# Side-chain substitutions in a minibinder against a chemotaxis protein

The target is a chemotaxis protein from Eubacteriales, or possibly one domain of it. Its binding site is a helical surface of aromatic and aliphatic side chains interspersed with charged ones.

Target sequence: MNKDIWDDIGRAVTGAADTVSRKTGELVDVAKLKNQIYSLEREMKRDFEALGKIVYERYTEEGATEKAFESLCEEIARREILIDQYEGEIEEKKKAI

Starting binder, 83 residues: MSEEEKKKIEIKYKRLLRRMLFTNLKVLRKKYKNMPNKDKIFKELEKFVDRKIKEIKISNRKDVFKAFYNIFKEVIKKLLKSM

Backbone model:
């Protein structure tokens, strides 16, 4: 009888700790996804600047190529797709909290 | 595709295009920091960019990049003509 009472108390405390740990894990996952989005947005800003440089050089100087322009457009598109995917994953994890 | 979905896509891509253009206006503003009438000229370029973005139709990513090329080329042309 006395062991069973103490075991019940221990299970309730353990269950509460497991619940807190699971919610903390989801918050860490959201923070990680937000950091990945931030990194992609910084890289895209550099890509925007590089695209502008190519257009400027084509208009004012020689040296820019259509292949370089197309490659940067493809990188921007890839990063935009990843941002959309991570934003969707963040919304799914928020529902689990 | 519904009209609401088409409108959401257009808004999204116009935001991307605006980020691309204004990022590069900042670069040009730094490049020509000692230009006379700099603040007036760049305010006019910003207005021009926002007008062009409002006027165009965008339904996909290729439209964004084509619009960036065409609009930014006109920005450069206007900027150099102002010198």
């Amino acid at each position: 009888m006395n062991k069973d009472i103490w075991d019940d108390i221990g299970r309730a405390v353990t269950g509460a700790a497991d619940t807190v740990s699971r919610k903390t894990g989801e918050l860490v996952d959201v923070a990680k996804l937000k950091n990945q989005i931030y990194s992609l947005e910084r890289e895209m800003k550099r890509d925007f600047e590089a695209l502008g440089k190519i257009v400027y050089e084509r208009y004012t100087e020689e040296g820019a190529t259509e292949k370089a322009f197309e490659s940067l457009c493809e990188e921007i598109a890839r990063r935009e797709i990843l941002i959309d995917q991570y934003e969707g994953e963040i919304e799914e994890k928020k529902k689990a909290i | 595709m519904s009209e609401e979905e088409k409108k959401k896509i257009e808004i999204k891509y116009k935001r991307l295009l605006r980020r691309m253009l204004f990022t590069n206006l900042k670069v040009l503003r730094k490049k020509y920091k000692n230009m006379p009438n700099k603040d007036k000229i760049f305010k006019e370029l910003e207005k021009f960019v926002d007008r062009k973005i409002k006027e165009i139709k965008i339904s996909n990513r290729k439209d964004v990049f084509k619009a960036f090329y065409n609009i930014f080329k006109e920005v450069i042309k206007k900027l150099l003509k102002s010198m």

Binder helix 1 lies across target F48, E49 and Y56, while helix 3 covers a stretch that includes target G52, V55, Y59 and A77. Each mutant is built on the current lead, initially the starting binder, and compared with it. All structures and outcomes here are computed predictions, untested by experiment.

## 1. F65M

The F65M variant shows poorer predicted binding. Binder F65, on helix 3, rests against target C73 and I76, and with methionine the binder cannot be placed reliably. A flexible chain probably fills this nonpolar patch less well than a ring, so F65 stays.

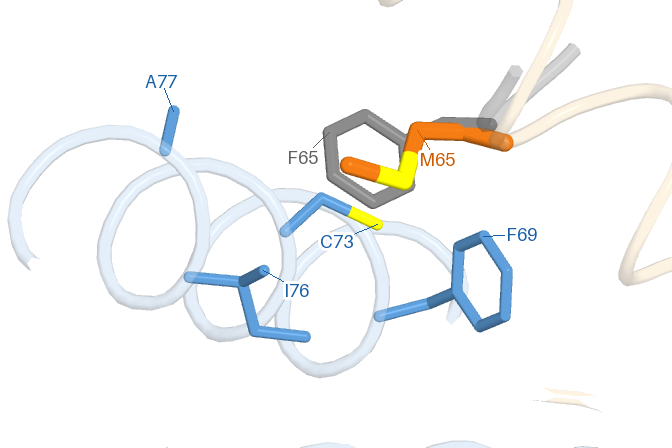
F65M near target C73, I76 and A77, with the old side chain gray, the new one orange and target residues blue. Only one of the repeated predictions is pictured each time, with dashes for its possible hydrogen bonds; a bond that most other predictions lack is treated as absent in the text.

## 2. Y69Q

Carrying Y69Q, the binder is expected to attach to the target with about equal firmness. On helix 3, tyrosine touches target V55 and F69. Glutamine keeps the F69 contact and trades V55 for a hydrogen bond to target R58, which may offset the lost packing. The current lead retains tyrosine.

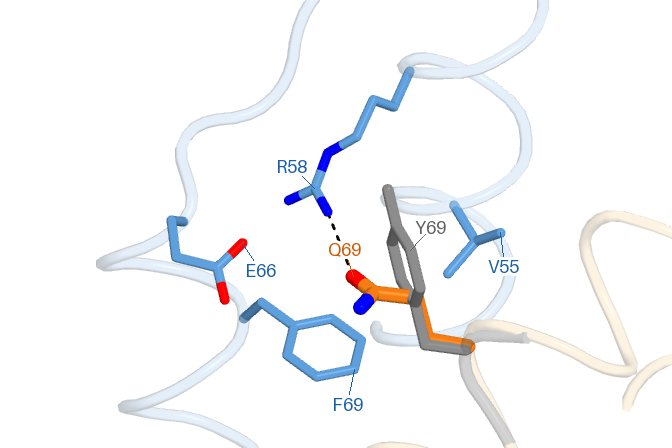
Y69Q beside target V55, R58 and F69.

## 3. M20V

With M20V, the modelled hold of the binder on the target loosens sharply. Binder M20 reaches from helix 1 to target F48, whereas the mutant has no dependable bound arrangement. Valine is shorter and less suited to a helix, and either property could be responsible. M20 is kept.

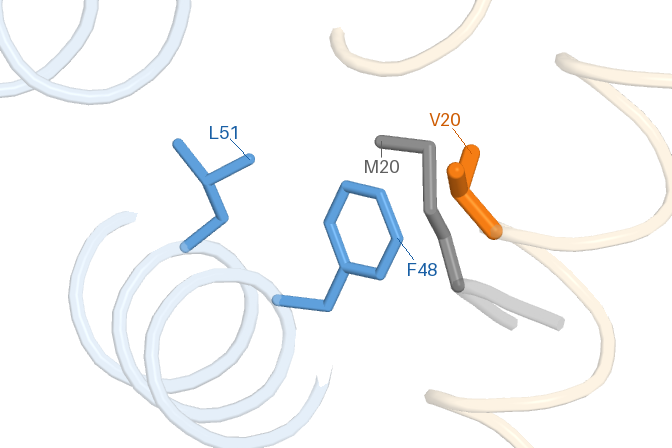
M20V beside target F48 and L51.

## 4. E55K, K66S and K73L

For E55K, K66S and K73L together, predicted binding to the target is higher. Binder positions 55 (helix 2) and 66 (helix 3) make no lasting contact before or after. At position 73 on helix 3, leucine keeps lysine's contact with target Y59 and adds V55. Better nonpolar packing is plausible, although no substitution is isolated here. This mutant becomes the current lead.

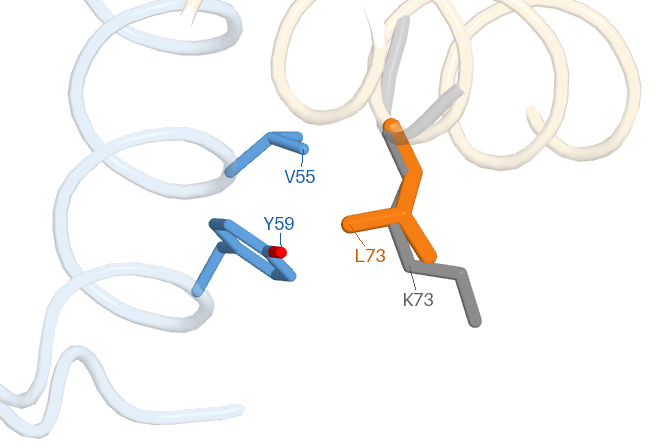
K73L beside target V55 and Y59.

## 5. R61L

In terms of predicted binding, R61L makes the binder far superior to the current lead. Arginine, on helix 3, touches target A77 and I81 and forms a salt bridge with E80. Leucine gives up I81 and the bridge, settling against target V13 and A77.

Elsewhere, binder L16 now meets target E80, binder F65 meets target V13, and binder S66 meets target W6. A compact hydrophobic residue apparently lets the binder engage the target's N-terminal helix. R61L is carried forward.

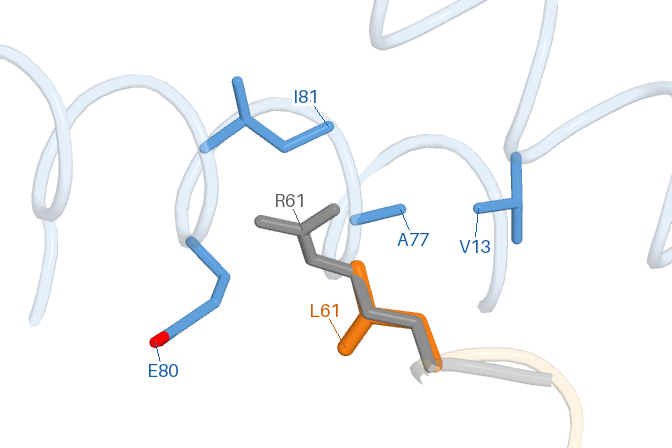
R61L near target V13, A77, E80 and I81, with the old binder laid onto the new pose.

## 6. Y69R

On this prediction, Y69R would make binding much weaker. Binder Y69 now contacts target M1 and W6 as well as V55 and F69, and arginine leaves the complex poorly defined. A positive charge may be unwelcome among these nonpolar groups and near target R58. Y69 remains.

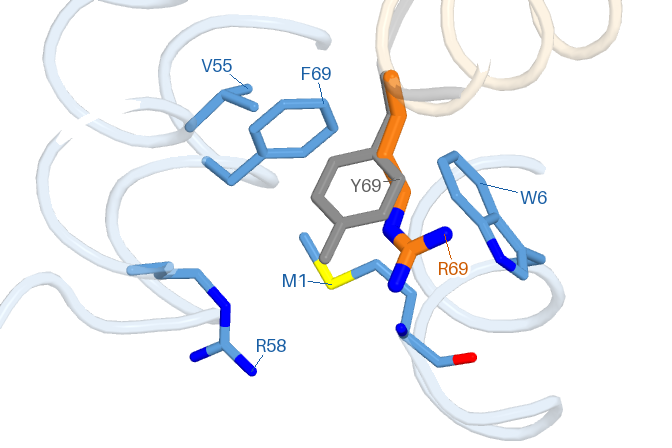
Y69R laid onto the earlier pose, near target W6, V55, R58 and F69.

## 7. K31E, Y69D and F72Y

The K31E, Y69D and F72Y variant shows much poorer computed binding. On helix 1, E31 loses lysine's contact with target Y56. Binder D69 forms a salt bridge with target R58 and keeps F69, but leaves M1, W6 and V55. Binder Y72, on helix 3, still covers target G52 and V55.

Binder L61 and F65 also lose target V13, and binder L16 loses target E80. The new bridge seems unable to repay so much packing, and the mutant is dropped.

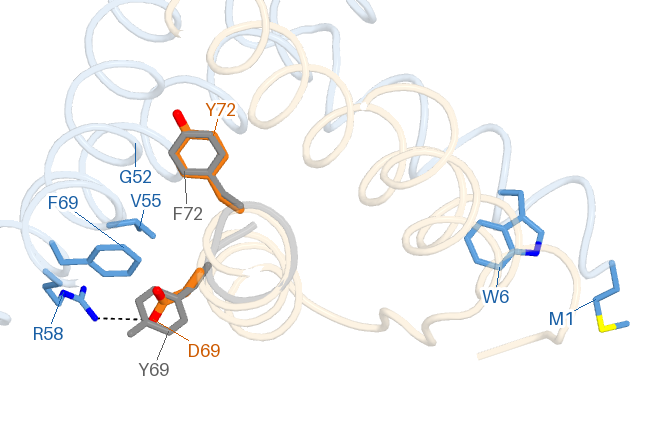
Y69D and F72Y near target W6, G52, V55, R58 and F69.

## 8. K62E

Carrying K62E, the binder is predicted to attach far less firmly. Binder K62, on helix 3, lies against target W6 and G10, and glutamate yields no trustworthy placement. Lysine's long chain, its positive charge or both may matter here, and it is retained.

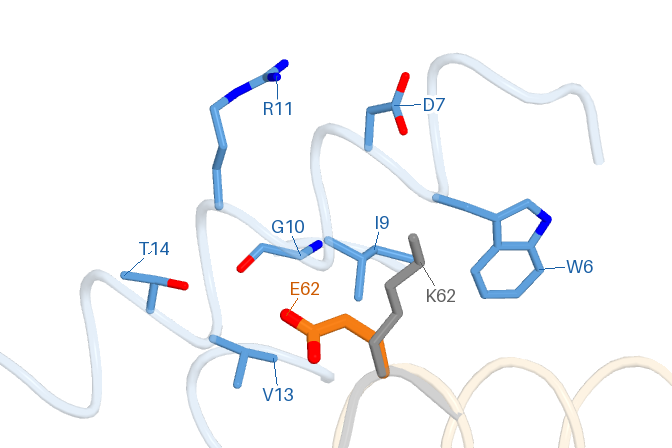
K62E laid onto the earlier pose, near target W6, D7 and G10.

## 9. K12F

With K12F, the binder's predicted hold loosens greatly. Binder K12, on helix 1, forms a salt bridge with target D84. Phenylalanine instead leans on target E80, which binder L16 no longer touches. An uncharged ring is probably a poor partner for this acidic patch, so K12 stays.

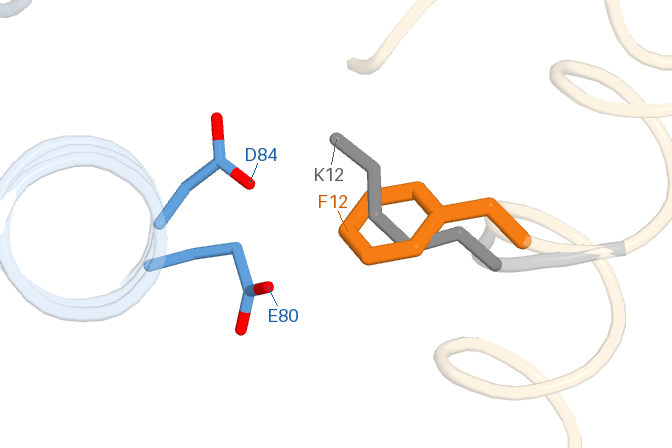
K12F beside target E80 and D84.

## 10. F68M

For F68M, computed binding is lower. Binder F68, on helix 3, covers target L51 and G52, while methionine reaches only L51. Glycine leaves a shallow hollow on a helix, which a flat ring probably fills better. The current lead is unchanged.

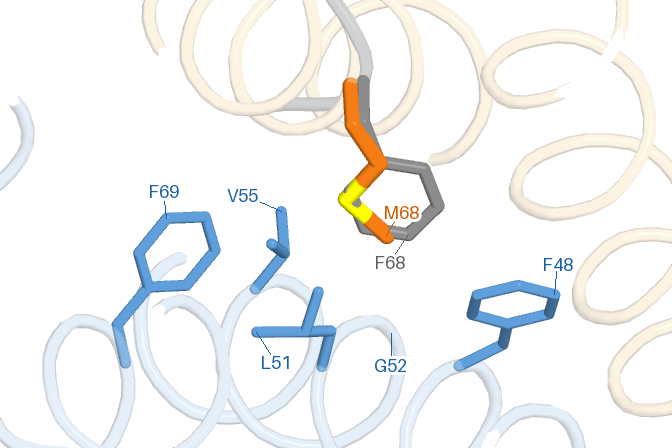
F68M near target F48, L51, G52 and V55.

## 11. K62I

In terms of modelled binding, K62I leaves the binder far inferior to the current lead. Lysine's contacts with target W6 and G10 give way to an uncertain complex. Since isoleucine and glutamate both fare badly, charge reversal cannot be the whole explanation. The position seems to favor a slender chain with a positive tip, and K62 remains.

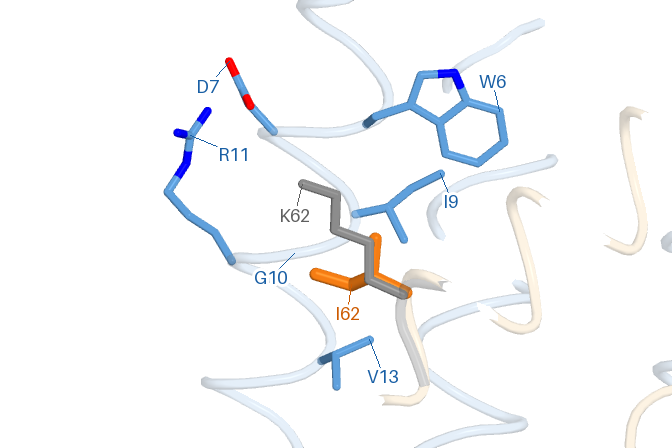
K62I laid onto the earlier pose, near target W6, D7 and G10.

## 12. F68I

On this prediction, F68I would make binding much weaker. No clear binding mode emerges once isoleucine replaces the ring over target L51 and G52. Hydrophobicity alone appears insufficient, and a β-branched chain may adapt less readily than methionine. The substitution is set aside.

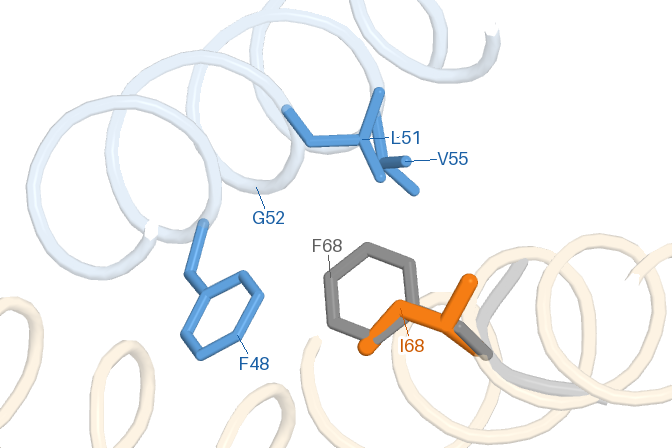
F68I laid onto the earlier pose, near target L51 and G52.

## 13. F68S

The F68S variant shows far poorer predicted binding. Its position on the target is again unresolved. Small, polar serine presumably leaves target L51 and G52 uncovered, consistent with a need for a broad nonpolar face. Binder F68 is kept.

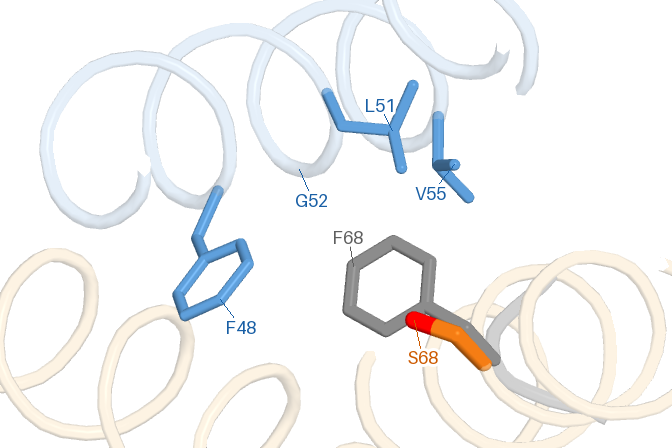
F68S laid onto the earlier pose, near target L51 and G52.

## 14. F68M, F72M and L73V

Carrying F68M, F72M and L73V, the binder is expected to attach much less firmly. Binder M68 touches target L51 and V55, and binder M72 touches V55, but neither covers target G52 as the rings do. Binder V73 preserves leucine's contact with target Y59. F68M alone costs less, suggesting that one or both of the other substitutions add to the loss. None is adopted.

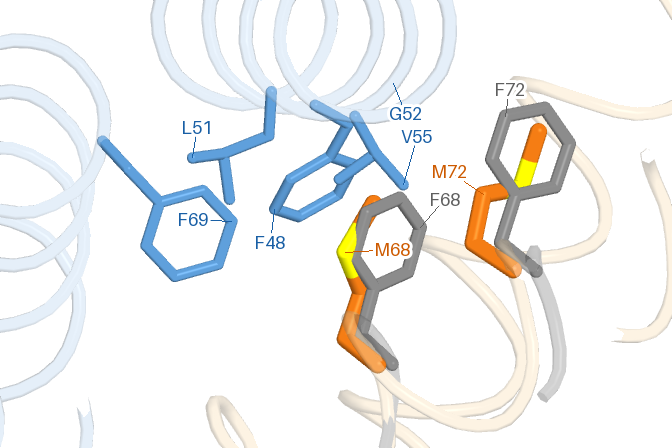
F68M and F72M near target L51, G52 and V55.

## 15. S66K

With S66K, the computed hold of the binder tightens. This substitution restores the starting residue on helix 3. Serine and lysine both touch target W6, so the contacts do not explain the gain, although lysine could offer the indole ring more surface or a cation–π interaction. This mutant becomes the current lead.

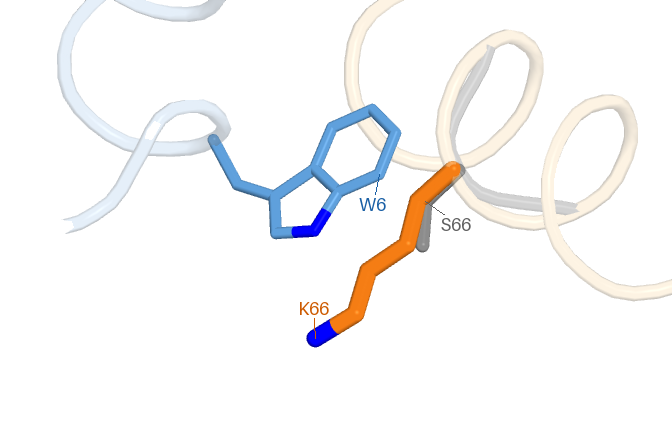
S66K beside target W6.

## 16. N24L, L61W and Y69M

For N24L, L61W and Y69M together, predicted binding is much lower. On helix 1, L24 exchanges asparagine's hydrogen bond to the target F48 backbone for contact with E49 and G52. Binder W61 adds target E80 and I81 to leucine's partners, and binder M69 adds target M1 to tyrosine's.

Meanwhile, binder L16, R19 and T23 lose target E80, F48 and E49, respectively. The missing hydrogen bond or the bulky tryptophan may shift helix 1, but the effects cannot be separated. The current lead stands.

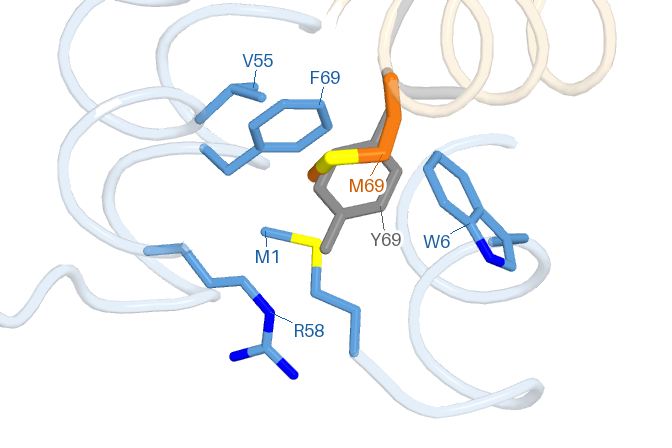
Y69M near target M1, W6, V55 and F69.

## 17. F65Y, F72L and I76V

In terms of expected binding, F65Y, F72L and I76V make the binder far inferior to the current lead. Before substitution, binder F65 nestles among target I9, V13, C73, I76 and A77. Binder F72 covers target G52 and V55, and binder I76 meets target V55, Y56 and Y59.

The mutant cannot be positioned with confidence and is discarded. A buried hydroxyl at position 65 or smaller side chains further along helix 3 could each contribute.

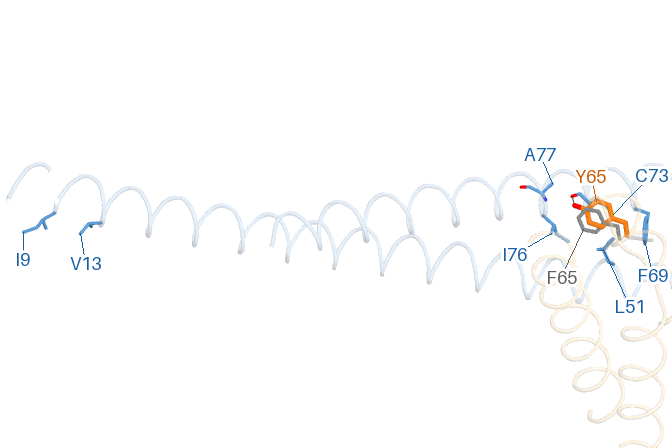
F65Y among target I9, V13, C73, I76 and A77.

## 18. F72Q

On this prediction, F72Q would make binding far weaker. No reliable complex is obtained when glutamine replaces the ring over target G52 and V55. A polar amide probably finds little there to compensate for the water it must shed. Binder F72 stays.

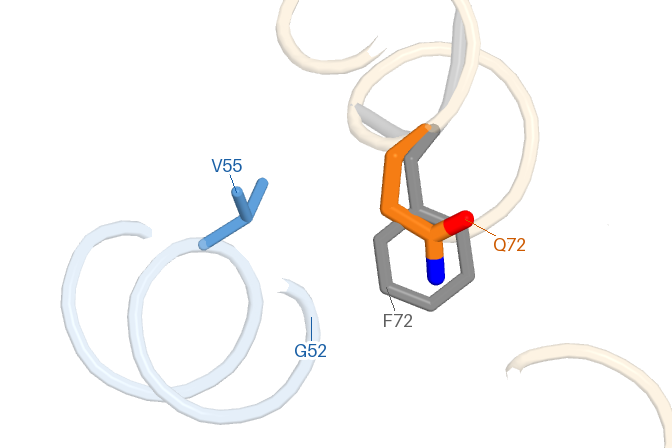
F72Q laid onto the earlier pose, near target G52 and V55.

## The final design

The best design overall is mutant 15, which differs from the start by E55K, R61L and K73L. It is predicted to bind far better than the starting binder, and its interface is modelled with confidence.

Final sequence: MSEEEKKKIEIKYKRLLRRMLFTNLKVLRKKYKNMPNKDKIFKELEKFVDRKIKKIKISNLKDVFKAFYNIFLEVIKKLLKSM

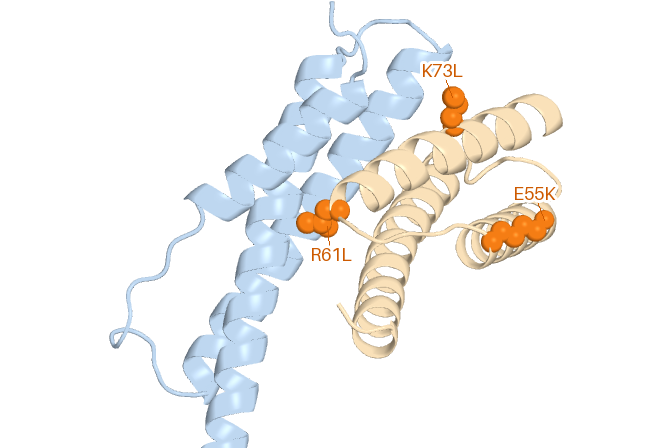
The final complex, with the target pale blue, the binder pale orange and side chains that differ from the start as orange spheres.

## What this target wants from a binder

The predictions favor a largely hydrophobic face on binder helix 3. Leucine at position 61, against target V13 and A77, gives the largest gain. Phenylalanine suits position 65 in the neighboring nonpolar patch, and positions 68 and 72 over target G52. Binder L73 fits beside target Y59, although its benefit is not isolated. Position 69 suits tyrosine, with glutamine tolerated in the starting binder.

Around this face, the predictions favor lysine at binder position 12, opposite target D84, and at positions 62 and 66, beside target W6. Helix 1 meets target F48 through the long side chain of M20 and a hydrogen bond from N24, whose individual value is untested.

The changes to avoid, on these predictions, are replacing the phenylalanines with flexible, branched or polar side chains, shortening M20 to valine, placing arginine at position 69, and removing the lysines at 12, 62 or 66. An added contact or salt bridge is best judged alongside what the rest of the interface loses.